# Reshaping a nanobody against an autophagy-related protein

A leucine sits on a strand of this autophagy-related protein, with a hydrophobic patch to one side and several lysines nearby. The starting nanobody was modelled across it, reaching in with two of its binding loops, CDR2 and CDR3.

Target sequence: MNPVTHFKVICEKADRTDIPTIDKKKYLVPSDLTVGQFVYVIRKRIKLAPEKAIFIFVDEILPPTAALMSAIYEEHKDEDNFLYVSYSGENTFGQKGWVELPSDA

Starting nanobody: EVQLVESGGGVVQPGGSLRLSCAASGFSIEDYAMSWVRQAPGKGPEWVSSILIDFDATLYADSVKGRFTISRDNSKNTLYLQMNSLRPEDTALYYCAKESEDSLDFDYSSQGTLVTVSS

Modelled complex:
């Protein structure tokens, strides 16, 4: 049995945000990439100004930026073997609460 | 139409080297993740290596790490696999594959290029 070396992620804008819409939604992600590194690529893709915040949600949870995307994939992958994530300019996702912004701390 | 044509295979002694080429047409290789897959006689396909685009990552199966190097030349629209320190267990039909736009899988050629490592 071979460990997962890379996997597919579907990244879409959360419906209730005014952040720019991404032009590429499907990503082939290496197993050693962190959440923060993934967010950096998403920021570049949507051309988000450096002072603007962006957050990634998985199953309505805000994962830590230091977490490995591969760990999140194994825990939260869909039955179709894609990991679905949402991005937002707001750090609140309904009833999940909130987390301090890392860049402003 | 997407086409992938592999070449560079042959017979080589253990410890030897070969460089495989995969000439692509119908798409630009700089826009898609690309992979090498091999199939040894009587066995199922085995992933060998991938080169990704969004994260500047090259990935290798444990069985080939340190011996094989994936690369591409965008001006020639060609993917390469440099294989060093070859072993008899590397004997296989080698295919290149393109990231599919609509699925988890890679699109691949049915031809492949045969590598035989034997004394």
């Amino acid at each position: 049995m071979n460990p997962v070396t890379h996997f597919k992620v579907i990244c879409e804008k959360a419906d209730r945000t005014d952040i720019p819409t991404i032009d590429k939604k499907k990503y082939l992600v290496p197993s050693d990439l962190t959440v923060g590194q993934f967010v950096y690529v998403i920021r570049k893709r949507i051309k988000l100004a450096p002072e603007k915040a962006i957050f990634i949600f998985v199953d309505e949870i805000l994962p830590p930026t230091a977490a490995l995307m591969s760990a999140i994939y194994e825990e939260h992958k869909d039955e179709d073997n894609f990991l679905y994530v949402s991005y937002s300019g707001e750090n609140t996702f309904g009833q999940k609460g909130w987390v301090e912004l890392p860049s402003d701390a | 139409e997407v086409q992938l044509v592999e070449s560079g295979g042959g017979v080589v002694q253990p410890g030897g080297s070969l460089r495989l080429s995969c000439a692509a047409s119908g798409f630009s290789i700089e826009d898609y993740a690309m992979s090498w897959v091999r199939q040894a006689p009587g066995k199922g396909p085995e992933w060998v290596s991938s080169i990704l685009i969004d994260f500047d990552a090259t990935l290798y199966a444990d069985s080939v790490k340190g011996r094989f190097t994936i690369s591409r030349d965008n001006s020639k629209n060609t993917l390469y696999l440099q294989m060093n320190s070859l072993r008899p267990e590397d004997t296989a039909l080698y295919y290149c594959a393109k990231e599919s736009e609509d699925s988890l899988d890679f699109d691949y050629s049915s031809q492949g290029t045969l590598v035989t490592v034997s004394s």

All structures and effects on binding here are a prediction model's educated guesses, and none was measured. Residues are numbered sequentially along each chain, without an antibody scheme. A script chose the replacements and made them on the template, meaning the best design so far.

At the start, the binder's Phe55 lay against target Tyr27, Leu28, Val29, Pro30 and Leu33, along with Phe38 and Val41 from a helix. The binder's Leu52 and Phe106 also met Leu28, while its Trp47 and Leu59 covered target Thr5 and His6.

## Trial 1: L104N

L104N, in CDR3, scored below the starting design. The binder's Leu104 had rested against target Lys8 and Phe82, and with asparagine there the nanobody could not be placed reliably. A polar amide is probably a poor partner for an aromatic ring and the hydrocarbon stem of a lysine.

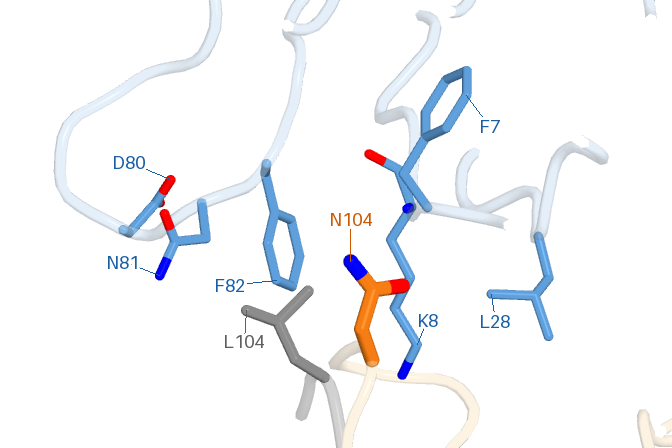
L104N is laid onto the earlier pose, with the old side chain gray, the new one orange and target residues, including Lys8, Leu28 and Phe82, blue. Each close-up shows one of several predicted models, with close polar atoms joined by dashes; the text counts only contacts that most of the models share.

## Trial 2: D54G

The CDR2 replacement D54G was expected to reduce affinity sharply. The binder's Asp54 had formed a salt bridge with target Lys24 and leaned on Tyr27, whereas the variant had no dependable pose. Glycine offers neither charge nor side-chain packing and can loosen a loop, any of which might explain the loss.

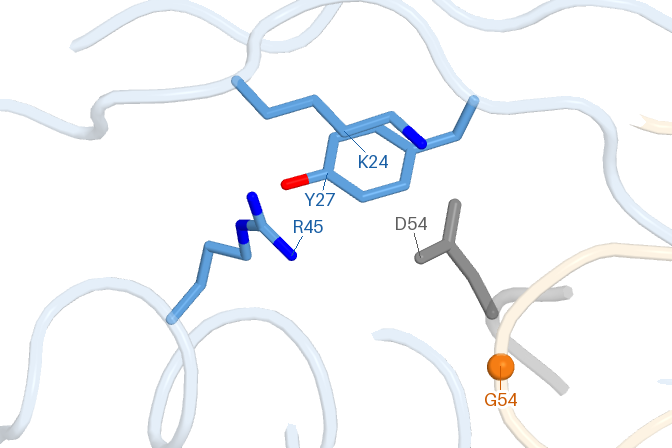
D54G is overlaid on the earlier pose beside target Lys24, Tyr27 and Arg45.

## Trial 3: D102P/L104V

Together, D102P/L104V in CDR3 were predicted to be harmful. The binder's Asp102 had only grazed target Lys26, while Leu104 contacted Lys8 and Phe82. The new binding mode was uncertain. Valine may have been too short, or proline may have bent the loop, and the trial could not separate the two.

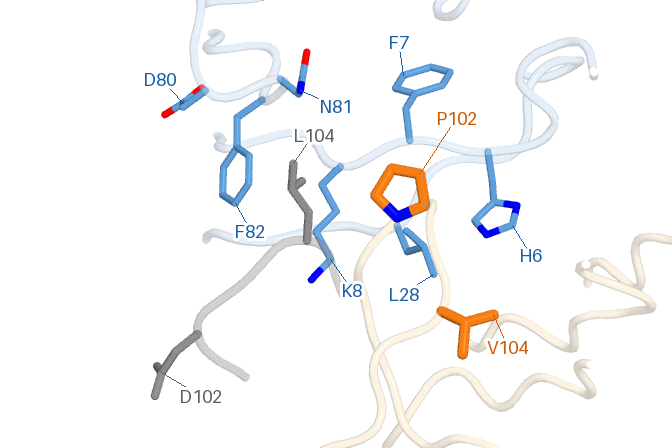
D102P/L104V is set on the earlier pose near target Lys8, Leu28 and Phe82.

## Trial 4: I29F

I29F, in CDR1, scored above the starting design and became the template. Neither isoleucine nor phenylalanine kept steady contact with the target, so the contacts did not explain the gain. Phenylalanine is common here in antibodies and may have supported the loop from within.

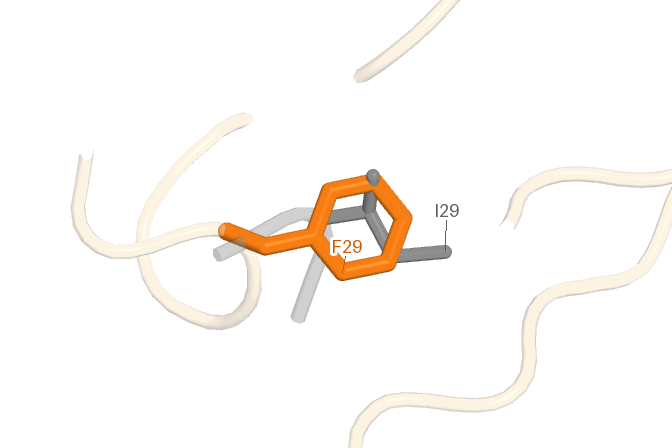
I29F is shown with no target residue near enough to draw.

## Trial 5: L52F/S103V

Pairing a CDR2 and a CDR3 replacement, L52F/S103V was predicted to be very harmful. The binder's Leu52 had nestled against target Leu28 and Pro30, and Ser103 had made a backbone hydrogen bond to Lys8. No convincing pose remained. The larger ring might have crowded the interface, or valine might have disturbed CDR3.

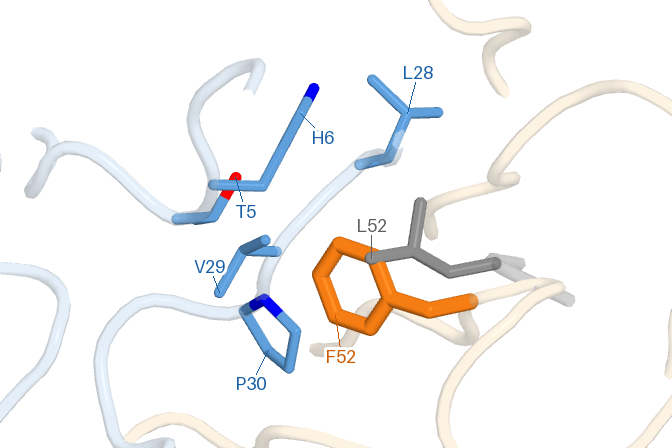
L52F appears among target Thr5, His6, Leu28, Val29 and Pro30.

## Trial 6: D54N/F55P/D105I

D54N/F55P/D105I scored far below the template. There, the binder's Asp54 had formed salt bridges with target Lys24 and Arg45, Asp105 had paired with Lys8, and Phe55 had covered the hydrophobic patch. The variant could not be positioned with confidence. Removing two complementary charges and an aromatic ring was plausibly too much, though each replacement's share was unknown.

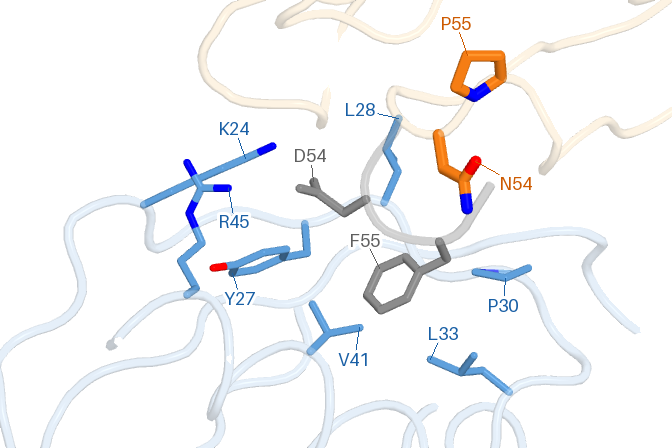
D54N/F55P is superimposed on the earlier pose, with target residues including Lys24, Tyr27, Val41 and Arg45.

## Trial 7: S103T

S103T was predicted to be harmless but brought no gain, so the template stayed. Threonine kept the hydrogen bond that serine had made to target Lys8. Because that bond used the binder's backbone, an extra side-chain methyl group presumably mattered little.

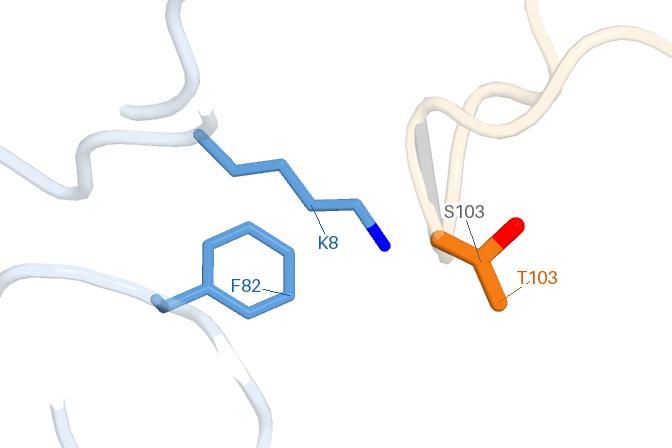
S103T is drawn beside target Lys8 and Phe82.

## Trial 8: A33S/I53V/S103T

A33S/I53V/S103T, one replacement in each binding loop, was expected to enhance affinity, and all three were carried forward. Before and after, binder position 33 brushed target Leu28, position 53 brushed Lys24, and position 103 made its backbone bond to Lys8. Since S103T alone had been neutral, the gain probably involved at least one of the other two, but the contacts did not reveal how.

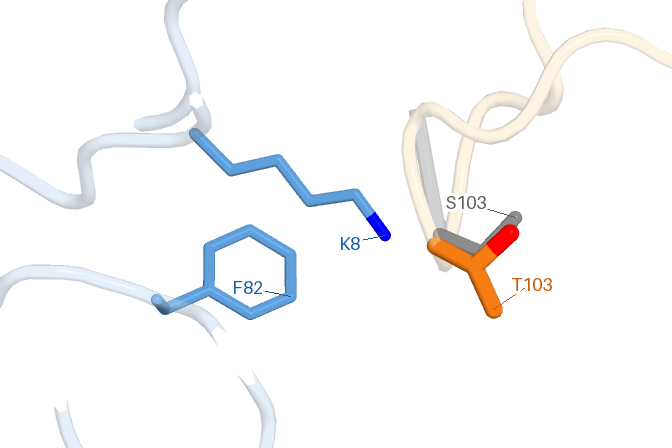
S103T, one of the three replacements, is shown with target Lys8 and Phe82.

## Trial 9: T58E

T58E, at the end of CDR2, scored about level with the template and was not kept. Neither side chain engaged the target consistently. An added negative charge seemed to offer little without a partner, even against a site rich in lysines.

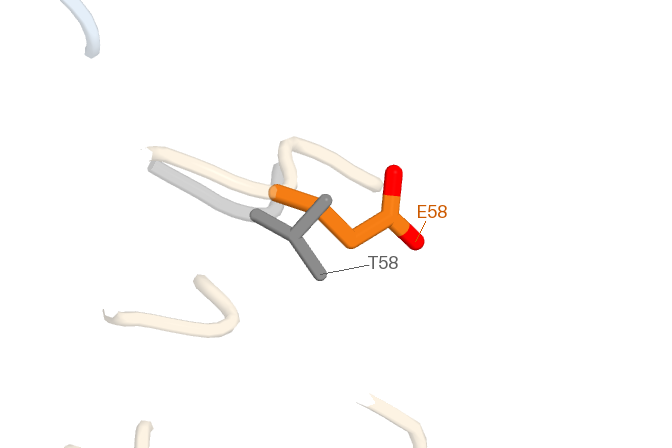
T58E is pictured with no target residue within drawing range.

## Trial 10: S50A/L104W

With S50A/L104W, affinity was expected to fall steeply. At the base of CDR2, alanine lost serine's faint contact with target His6. The binder's Leu104 by now lay against target Lys8, Lys26, Tyr27, Leu28 and Phe82. Tryptophan gave up Tyr27 but reached Val9 and Ile10 and added a backbone hydrogen bond to Lys8.

Nearby, the binder's Asp102 lost its backbone hydrogen bond to target Lys26. The new contacts may have come at the cost of the loop's fit.

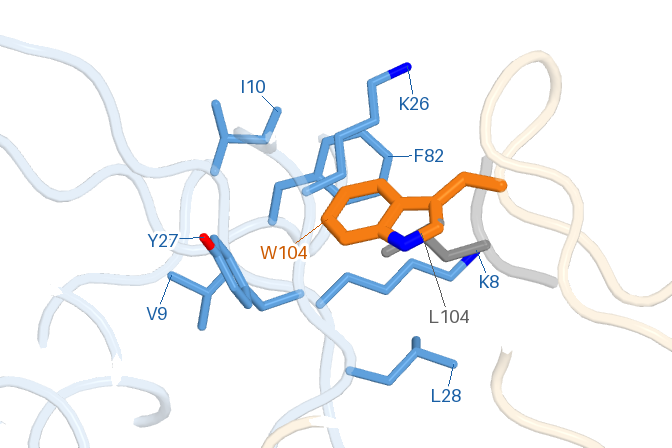
L104W is surrounded by target Lys8, Val9, Ile10, Lys26, Tyr27, Leu28 and Phe82.

## Trial 11: L104W

On its own, L104W scored far below the template, so it did not need S50A to do damage. Tryptophan retained target Lys8, Lys26 and Phe82 but lost Tyr27 and Leu28. The pose shifted, separating the binder's Trp47 and Leu59 from target Thr5, and its Glu99 from Leu28. The indole was probably too bulky for the space leucine had filled.

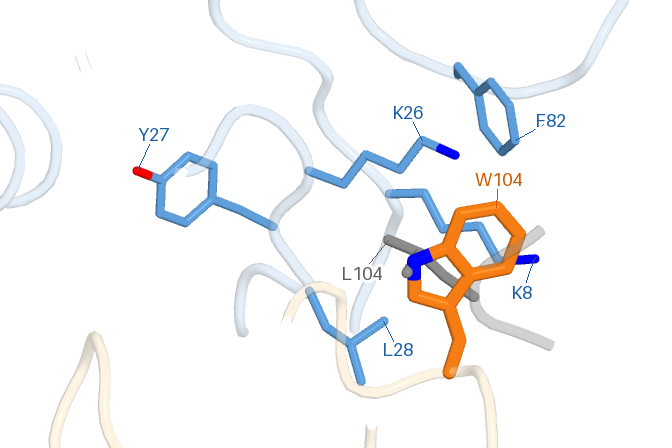
L104W is seen with target Lys8, Lys26, Tyr27, Leu28 and Phe82.

## Trial 12: S100N/F106N

The CDR3 pair S100N/F106N was predicted to be helpful and entered the template. Binder position 100 had no steady target contact just before or after the change. Asn106 gave up the contact that Phe106 had made with target Leu28, while the binder's Trp47 regained one with His6. The nanobody may have settled more comfortably, but neither replacement could be credited alone.

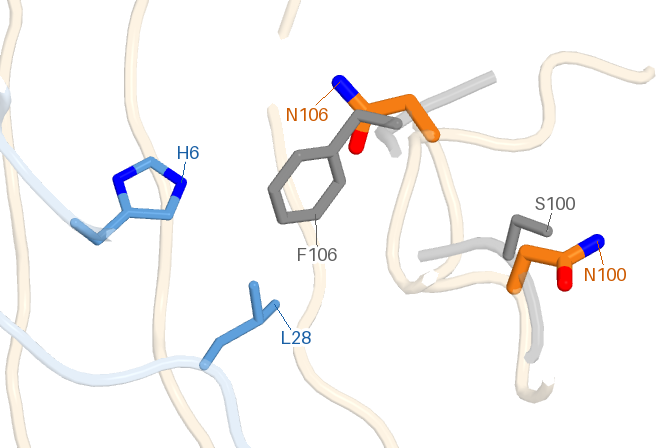
S100N/F106N is displayed near target His6 and Leu28.

## Trial 13: F55L/D102W

F55L/D102W was expected to reduce affinity greatly. The binder's Phe55 had spanned the patch between the target's strand and helix, and Asp102 had made a backbone hydrogen bond to Lys26. The variant yielded no trustworthy pose. Leucine may have underfilled the patch, tryptophan may have disrupted CDR3, or both.

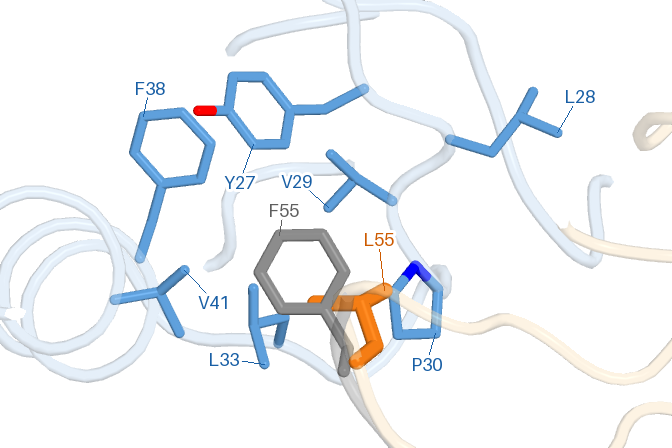
F55L is placed on the earlier pose among target residues including Tyr27, Pro30, Leu33, Phe38 and Val41.

## Trial 14: D54W/E101D/T103N

The triple replacement D54W/E101D/T103N scored below the template. The binder's Asp54 had paired with target Lys24 and Arg45. In a shifted pose, Trp54 instead occupied much of Phe55's hydrophobic patch and hydrogen-bonded to the backbone of target Leu28. Phe55 lost target Tyr27 and gained Gln37 and Tyr40, while the binder's Asp31 made a backbone bond to Arg45.

In CDR3, position 101 remained peripheral, and Asn103 merely skimmed target Lys26, without Thr103's bond to Lys8. The binder's Trp47 also left target Thr5 and His6. The new packing apparently did not repay these losses.

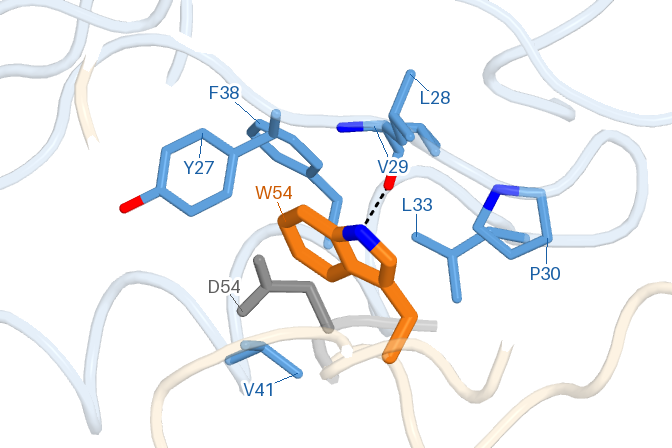
D54W is shown with the old binder laid onto the new pose, near target Tyr27, Leu28, Phe38 and Val41.

## Trial 15: L104P

L104P was predicted to be severely harmful. Of leucine's target partners, proline kept only Phe82. The binder also lost the salt bridges from Asp54 to target Arg45 and from Asp105 to Lys8, along with Asp102's backbone bond to Lys26. Proline's short, constrained ring probably both reduced packing and reshaped the loop.

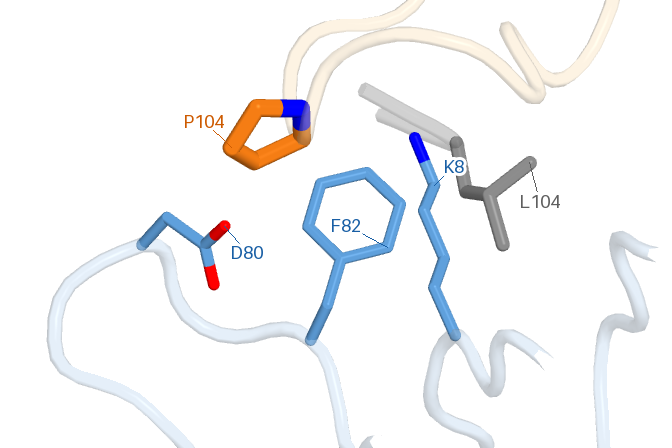
L104P appears by target Lys8, Asp80 and Phe82, with the old binder overlaid on the new pose.

## Trial 16: D102W

D102W alone scored far below the template. The binder's Asp102 had bonded through its backbone to target Lys26, and the variant's placement was unreliable. A small acidic residue may suit this stretch of loop, next to a lysine, better than a large aromatic one. This replacement could therefore have accounted for the drop in trial 13, leaving the effect of F55L unresolved.

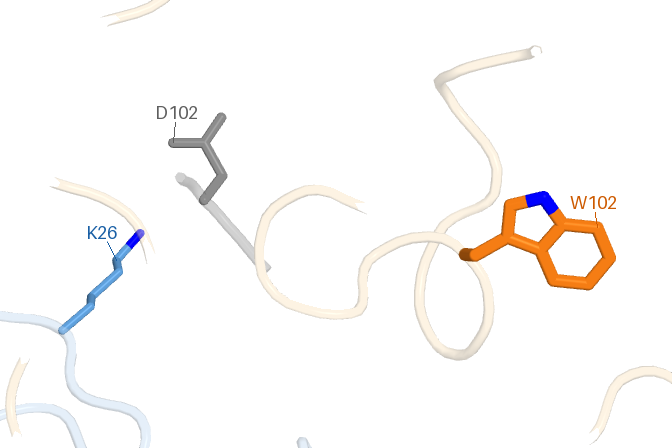
D102W is laid onto the earlier pose next to target Lys26.

## The resulting design

The best design came from trial 12 and carried I29F/A33S/I53V/S100N/S103T/F106N. It scored far above the start, and its interface was predicted with confidence.

Final sequence: EVQLVESGGGVVQPGGSLRLSCAASGFSFEDYSMSWVRQAPGKGPEWVSSILVDFDATLYADSVKGRFTISRDNSKNTLYLQMNSLRPEDTALYYCAKENEDTLDNDYSSQGTLVTVSS

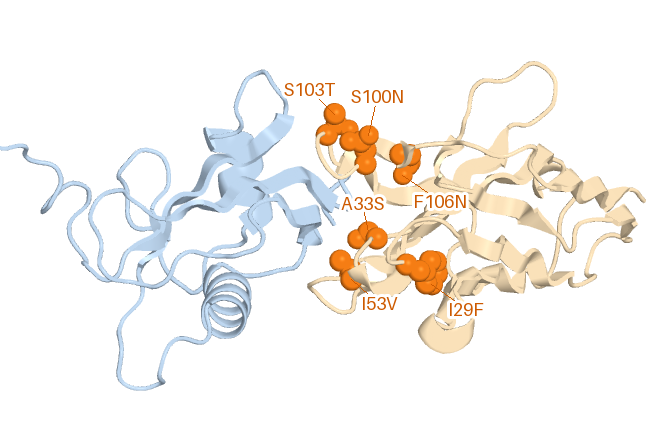
The whole final complex shows the target in pale blue and the binder in pale orange, with side chains that differ from the start as orange spheres.

## What this target wants from a binder

The predictions favored a hydrophobic center bordered by acidic residues. In CDR2, Leu52 covered target His6, Leu28 and Pro30, while Phe55 filled the patch extending to Phe38 and Val41. Both looked worth keeping, although neither was replaced alone. The evidence was firmer at binder position 104, where leucine fitted among target Lys8, Lys26, Tyr27, Leu28 and Phe82 and outscored polar asparagine, bulky tryptophan and rigid proline.

Around that center, the models favored the binder's Asp54 facing target Lys24 and Arg45, and Asp102 beside Lys26. Target Lys8 took a salt bridge from Asp105 and a backbone bond from either serine or threonine at position 103.

The predicted gains came from replacements whose side chains made little or no target contact. The changes to avoid, by the same predictions, were removing the acid at 54, putting tryptophan at 102 or 104, and trading Leu104 for asparagine or proline.